# Fitting a minibinder to a BolA family regulator

How can one small protein satisfy an exposed strand edge, a patch of leucines and a scattering of charges at once? This site on a BolA family transcriptional regulator from Alphaproteobacteria presents all three, with histidines in between. Backbone groups need hydrogen-bond partners, nonpolar side chains need cover, and charged groups are costly to take out of water.

The target sequence is: MLKAQRIEEALKKVFQESSIDIVNDSEAHRGHAGYTDGETHFKVSIKSSKFSGMSRLQKHRCVHEALGPKLLSEIHALELQLTED

The starting binder, 92 residues long, is: RELVIEVKLDRLFSYEEMDRVIEKARELAKRRGANADEMYSSFDPDVDVDGRRRGTFYFYAPFNGDAEEEEAADGDDSVVVVTYSYAALLAQ

Folding the sequences together gives this model.
Amino acid sequence: MLKAQRIEEALKKVFQESSIDIVNDSEAHRGHAGYTDGETHFKVSIKSSKFSGMSRLQKHRCVHEALGPKLLSEIHALELQLTED
Amino acid sequence: RELVIEVKLDRLFSYEEMDRVIEKARELAKRRGANADEMYSSFDPDVDVDGRRRGTFYFYAPFNGDAEEEEAADGDDSVVVVTYSYAALLAQ
């Protein structure tokens, strides 16, 4: 299963009825430090009412908890655009 | 319990400059008694132009088990947050 699909499945469990967009951005990083196999750099955008009242740090932690430590360890670079809906 | 290092990137940074931020954050985590080998990060971009980024870089590392700190009581007090500009981080 592609890593983007694994990310999406994990996020959908927590961010139900939310707008989730996941982009594998690894190709833009080809030839830079940390590039290994085309599945290392991801951009994730989430629009969700779950973020209401959260600080930026709280939103990031919420996403990290949803992904879990195993999946997080497999991502070299994660970019998050997290907005309340 | 986690250490959170928050680094404000207030101009456009190249990937090489961002790599330097990562290295300094790793060094700082070690000095603060956190497990830099388990450190993870995420970037919250505010401007992205041709691969150059402005925004906030977050680094998370659990404190080492030998560090004796009282367990956080409630809420999000399971973290210790320190915030730097790029220049302040490099001075660490």

All complexes here are modelled, so both structures and binding outcomes are computed, not measured. Each step makes one mutation in the best design so far and is compared with that design.

## Asp76Thr

What happens when Asp76, in a binder loop, becomes a neutral threonine? Predicted binding is essentially unchanged, and the starting design stays. The aspartate only grazes target Arg61, so its charge probably contributes little. The model gives no reliable placement for the threonine.

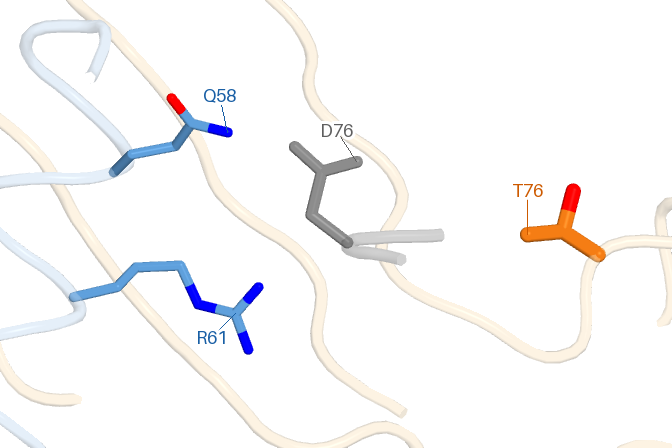
Asp76Thr is overlaid on the earlier design's pose, with the old side chain gray, the new one orange, and target Gln58 and Arg61 blue. These views use one predicted model apiece and draw its polar contacts as dashes; the text counts only contacts that most of the models share.

## Arg53Tyr

How does tyrosine fare in place of Arg53, on the binder's third strand? It underperforms in silico, so arginine stays. Arginine forms salt bridges with target Asp25 and Glu79, despite the like charge of target Lys43 nearby. A neutral ring cannot form these bridges and may fit poorly, though its position is too uncertain to tell.

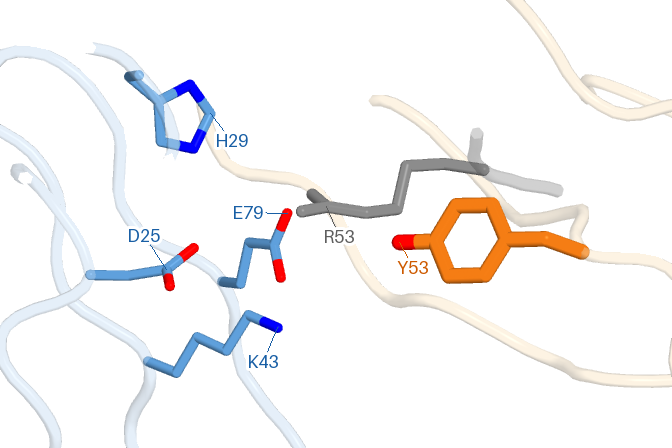
Arg53Tyr is overlaid on the earlier pose beside target Asp25, His29, Lys43 and Glu79.

## Tyr60Phe

What does a hydroxyl count for when Tyr60, on the same strand, becomes phenylalanine? The result is a large predicted gain, and the mutation is carried forward. Tyrosine rests against target Leu57 and His64; phenylalanine keeps both and adds Arg61. Binder Tyr40 also shifts from target His64 to Ser73. Plausibly, the hydroxyl at the ring's tip gives up water here without finding a good partner.

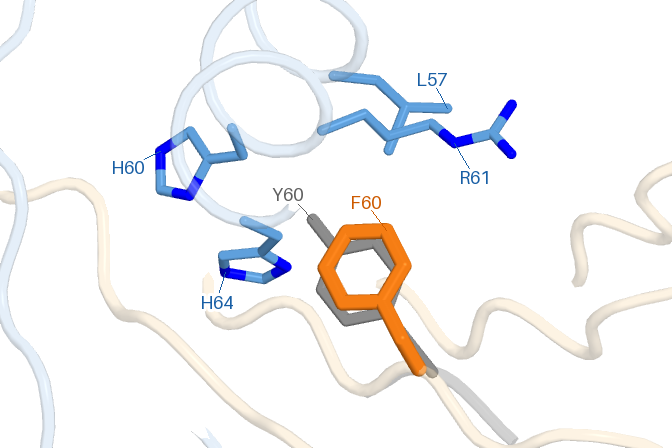
Tyr60Phe is shown with target Leu57, His60, Arg61 and His64.

## Asp44Tyr

What if Asp44, on the binder's second strand, becomes tyrosine? Computed binding goes down sharply, and aspartate is kept. It makes a salt bridge with target Arg56 and a hydrogen bond to target His60. Tyrosine still lies against both residues but makes neither bond, which suggests that contact alone cannot replace the carboxylate's chemistry.

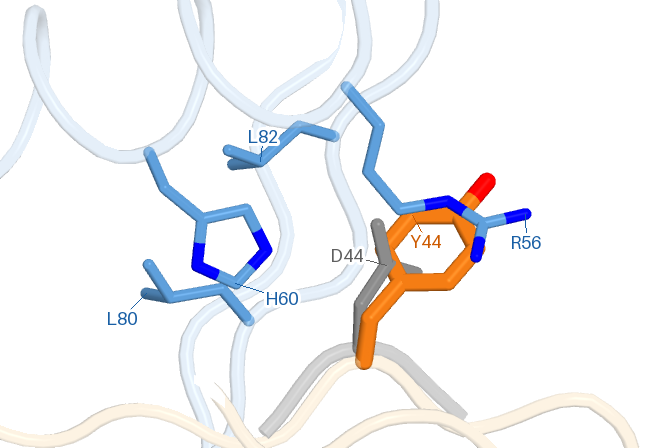
Asp44Tyr appears among target Arg56, His60, Leu80 and Leu82.

## Phe43Trp

Next door, what comes of enlarging binder Phe43 to tryptophan? The mutation is disfavored by the calculation and set aside. Either residue pairs its backbone with target Leu78 and Leu80 and leans on Glu79. Elsewhere, binder Asp48 loses its salt bridge to target Lys43, so the larger ring may disturb its neighbours, but the cause of the loss is unclear.

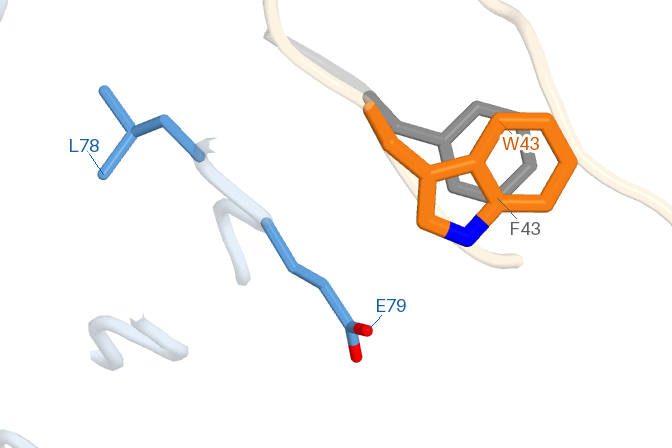
Phe43Trp is drawn beside target Leu78 and Glu79.

## Asp44Leu

How does leucine, closer in size to aspartate, do in place of binder Asp44? It brings a large predicted loss, and Asp44 remains. The leucine cannot be placed with confidence, but a hydrocarbon side chain cannot reproduce the bonds to target Arg56 and His60. Both replacements point to the value of those polar interactions.

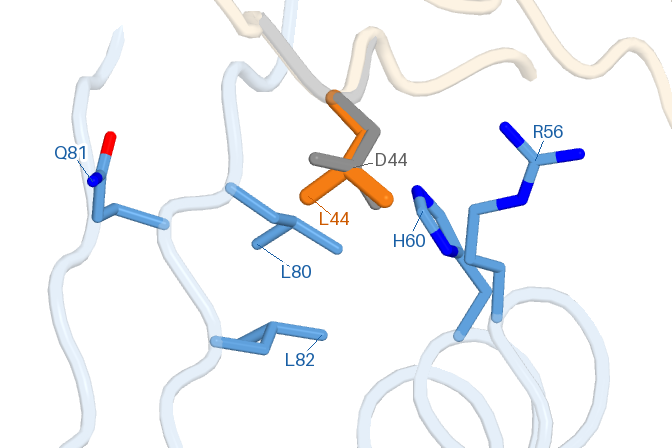
Asp44Leu is shown with target Arg56, His60, Leu80, Gln81 and Leu82.

## Ile22Lys

What follows when Ile22, in the binder's first helix, becomes lysine? Predicted binding is improved, making this the best design so far. Isoleucine has no lasting contact with the target, whereas lysine hydrogen-bonds to the backbone of target His76. Its long, flexible chain carries a donor out to that loop, which probably accounts for the gain.

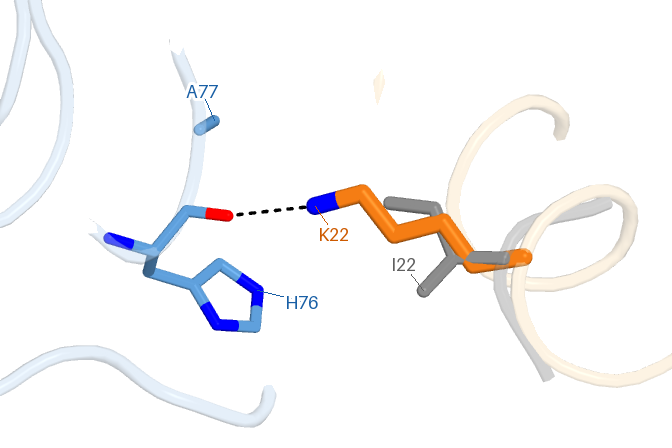
Ile22Lys appears next to target His76 and Ala77.

## Phe60Tyr

With Lys22 in place, what happens if binder Phe60 returns to tyrosine? Computed binding goes down, so phenylalanine stays. Both rings touch target Leu57, Arg61 and His64. Binder Thr56 gains a hydrogen bond to target Arg56, while Lys22 loses its bond to the target backbone. The ring's hydroxyl again seems to be a burden, directly or through a shift in pose.

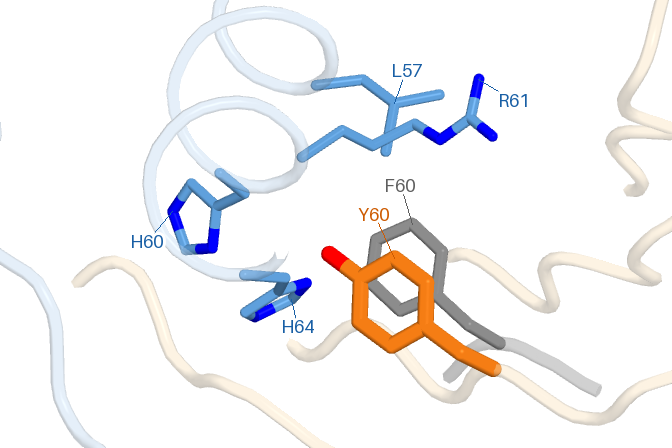
Phe60Tyr is drawn against target Leu57, His60, Arg61 and His64.

## Glu2Arg

What does reversing a charge do, when Glu2 on the binder's first strand becomes arginine? The calculation rates the two about equally, and glutamate is retained. The salt bridge to target Arg61 disappears, and arginine finds no steady partner. The bridge may be worth little, or extra packing by binder Tyr40 and Phe60 may offset its loss.

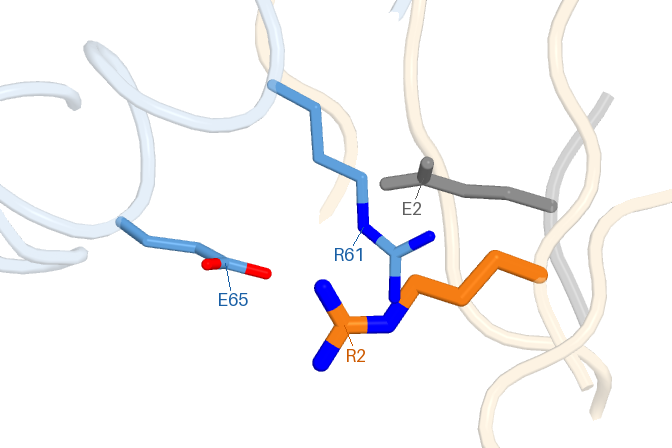
Glu2Arg is shown near target Arg61 and Glu65.

## Arg53His

How does histidine compare with the binder's Arg53? Predicted binding holds about level, and arginine stays. The salt bridge with target Glu79 dwindles to a faint contact, but the close like charge with target Lys43 goes too, and these effects may cancel. The bridge thus looks dispensable, and tyrosine's earlier loss may owe more to its bulky ring.

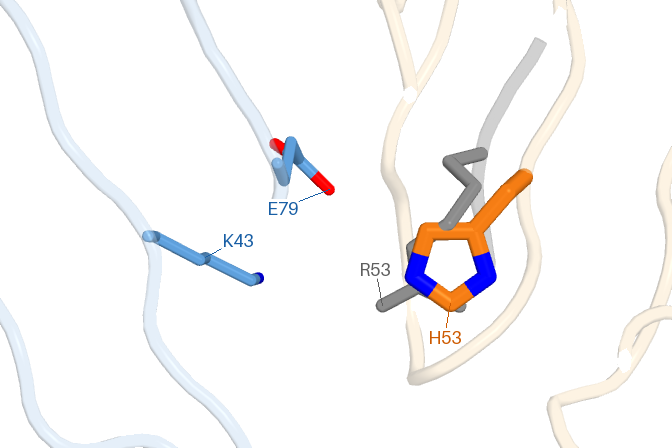
Arg53His appears with target Lys43 and Glu79.

## Val81Gly

What if Val81, on the binder's fourth strand, is cut back to glycine? Predicted binding is reduced, and valine is kept. Valine only brushes target Leu57, and glycine makes no consistent contact. So small a contact may not be the whole explanation: valine suits a β-strand, whereas flexible glycine could loosen the binder's sheet.

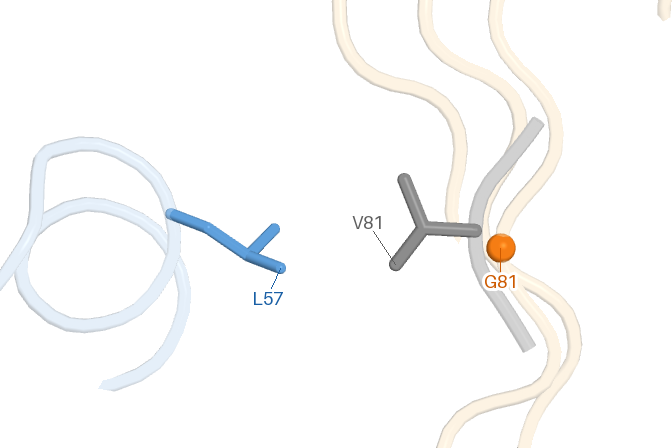
Val81Gly is drawn beside target Leu57.

## Phe60Thr

What comes of trading binder Phe60 for a small threonine? Computed binding hardly moves, and phenylalanine remains. Packing against target Leu57, Arg61 and His64 shrinks to a light touch on His64, while binder Val79 settles against Arg61, perhaps compensating. A ring is apparently optional here, which suggests that tyrosine's drawback is where it puts its hydroxyl.

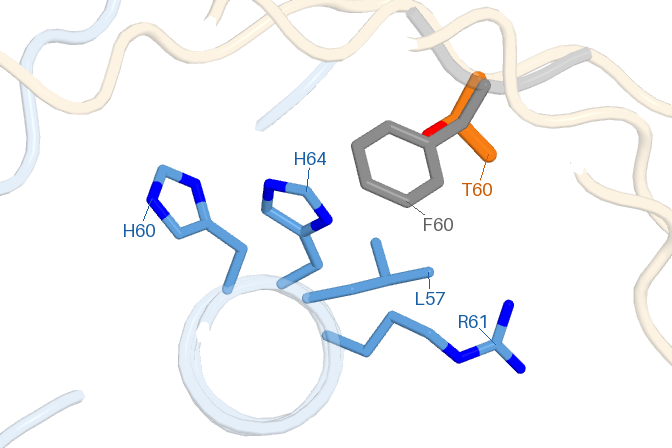
Phe60Thr is shown among target Leu57, His60, Arg61 and His64.

## Ser41Met

How does the design respond when Ser41, on its second strand, grows into methionine? It underperforms in silico, so serine stays. Serine skims target Leu78, and methionine adds only glancing contacts with target His64 and His76. The contacts do not explain the loss, though the longer chain may be awkward to accommodate.

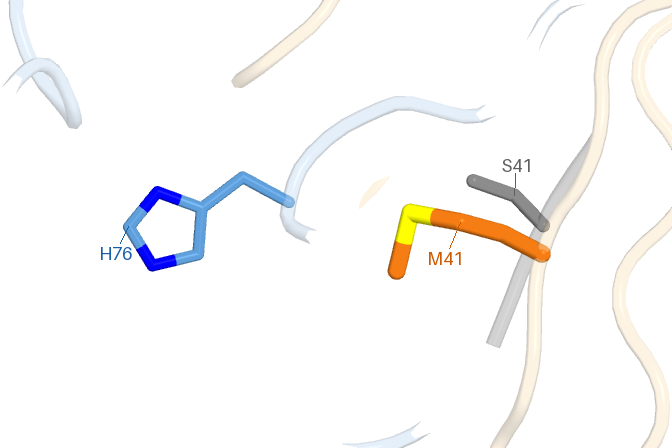
Ser41Met appears near target His76.

## Phe43Trp with Lys22 present

How does Phe43Trp fare now that the binder carries Lys22? It is again a predicted loss, and Phe43 is kept. Backbone pairing with target Leu78 and Leu80 survives, as does packing on Glu79, and binder Asp48 once more parts from target Lys43 and Glu79. The repeat suggests that tryptophan itself suits this position less well.

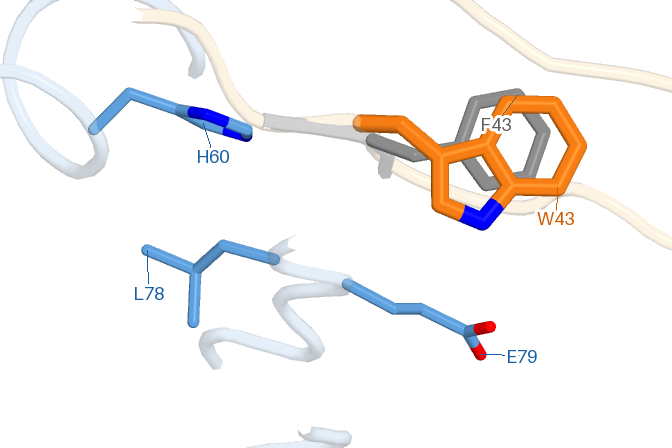
Phe43Trp is drawn with target His60, Leu78 and Glu79.

## Asp48Val

What happens when Asp48 itself, on the binder's second strand, becomes valine? The mutation is favored by the calculation and carried forward. Aspartate bridges to target Lys43 but also sits close to the negative Glu79, which valine merely grazes. Relief of that repulsion, perhaps helped by valine's preference for strands, seems to outweigh the bridge. Losing this bridge is therefore unlikely to explain the tryptophan results by itself.

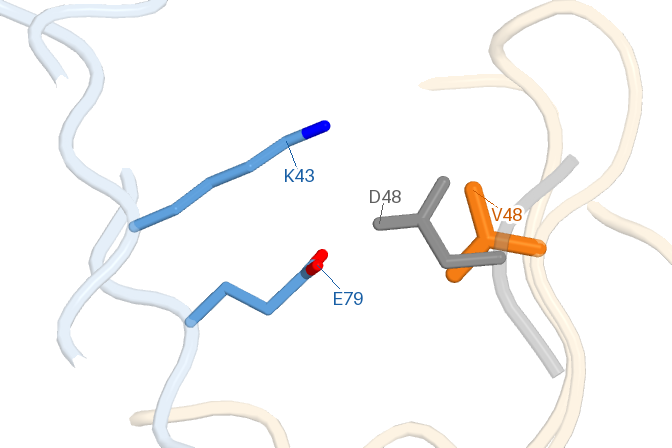
Asp48Val is shown beside target Lys43 and Glu79.

## Tyr40Phe

What is the effect of turning Tyr40, on the same strand, into phenylalanine? Computed binding goes up, giving a new best design so far. Tyrosine rests on target Leu72, while phenylalanine fits against Pro69, Leu72 and Ser73. Binder Val79 and Val81 also gain packing on target Arg61 and Leu57, respectively. Without its hydroxyl, the ring may sit more snugly on this helical surface.

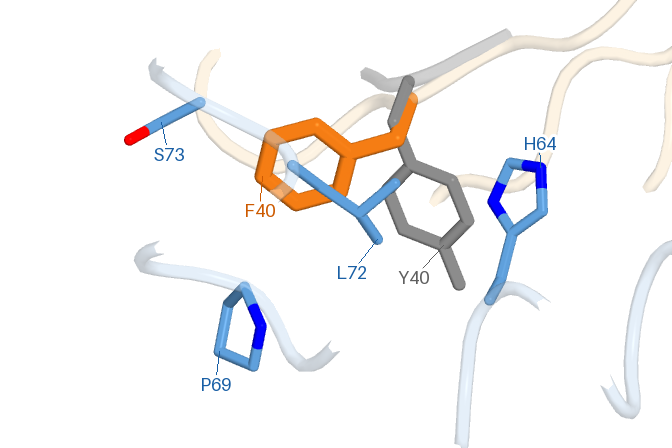
Tyr40Phe appears with target His64, Pro69, Leu72 and Ser73.

## Lys22Glu

What if the binder's Lys22 becomes glutamate? Predicted binding is reduced, and lysine stays. Glutamate cannot donate the hydrogen bond to the backbone of target His76 and scarcely reaches that residue. Binder Tyr58, Val79 and Val81 each lose packing too, and new bonds to target Asp25 apparently do not make up the difference. This fits the idea that a donor matters here.

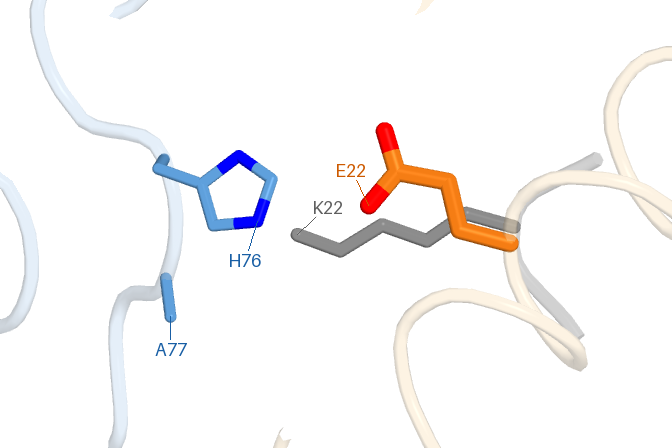
Lys22Glu is drawn next to target His76 and Ala77.

## Glu2Ser

How does a small, neutral serine do in place of binder Glu2? Predicted binding is about the same, so glutamate remains. The salt bridge with target Arg61 fades to a marginal contact, while binder Tyr15 gains a hydrogen bond to target Asp25. As with arginine here, removing the bridge has no clear cost.

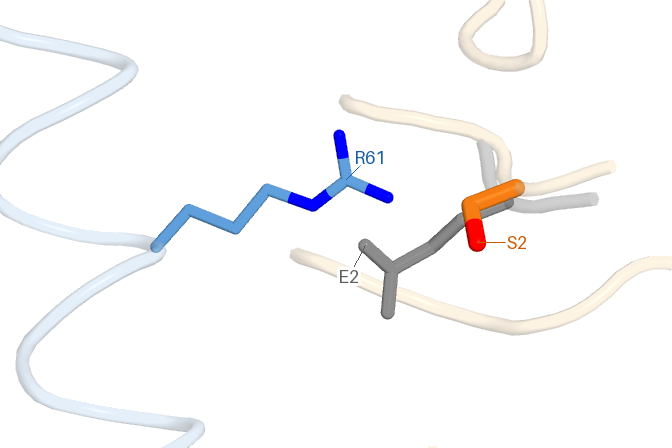
Glu2Ser is shown with target Arg61.

## Ser41Asn

What does asparagine do in place of the binder's Ser41? The calculation shows no clear preference, and serine is retained. Both residues make only slight contact with target His64 and Leu78. Taken with methionine, this suggests that the position tolerates compact polar side chains better than a long nonpolar one.

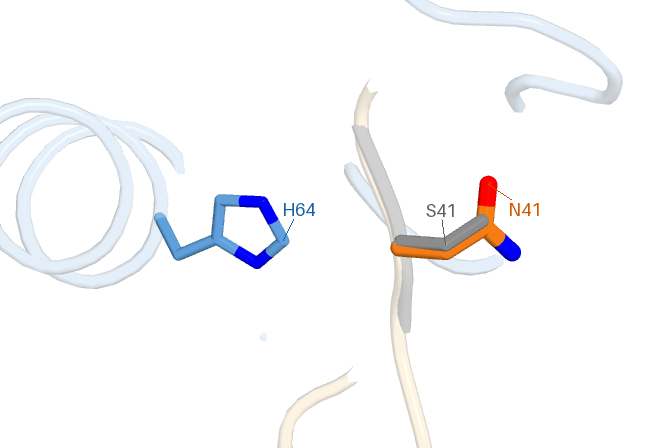
Ser41Asn appears beside target His64.

## The resulting design

The best design overall is Ile22Lys/Tyr40Phe/Asp48Val/Tyr60Phe. It outperforms the start in silico by a wide margin, and its interface is predicted with confidence.

Its sequence is: RELVIEVKLDRLFSYEEMDRVKEKARELAKRRGANADEMFSSFDPDVVVDGRRRGTFYFFAPFNGDAEEEEAADGDDSVVVVTYSYAALLAQ

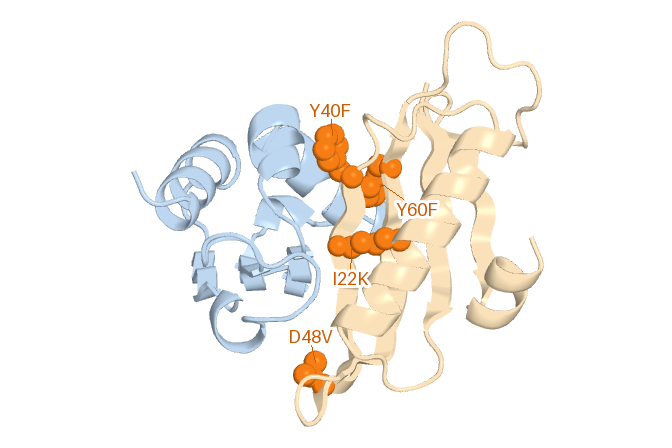
The whole complex shows the target in pale blue and the binder in pale orange, with the side chains of Ile22Lys/Tyr40Phe/Asp48Val/Tyr60Phe as orange spheres.

## What this target wants from a binder

The predictions favor a binder strand paired with the target's strand edge and anchored by polar side chains. Binder Phe43 makes the backbone bonds to target Leu78 and Leu80, and binder Ser42, never varied here, hydrogen-bonds to target His60 and His64. At binder position 44 they strongly favor aspartate, facing target Arg56 and His60, over tyrosine or leucine.

Against the target's helices, they favor phenylalanine over tyrosine at binder positions 40 and 60, although threonine is tolerated at 60. Binder Val4, Tyr58 and Val81 help cover target Leu57. Toward the edges, the calculation prefers a long donor such as lysine at position 22, reaching the backbone of target His76, and an uncharged valine at 48, near target Glu79.

Salt bridges are best judged with their neighbours in view, since those from binder positions 2, 48 and 53 can each be given up without a predicted loss, given a suitable replacement. The other choices the predictions weigh against are glutamate at 22, methionine at 41, tryptophan at 43, tyrosine at 53 and glycine at 81.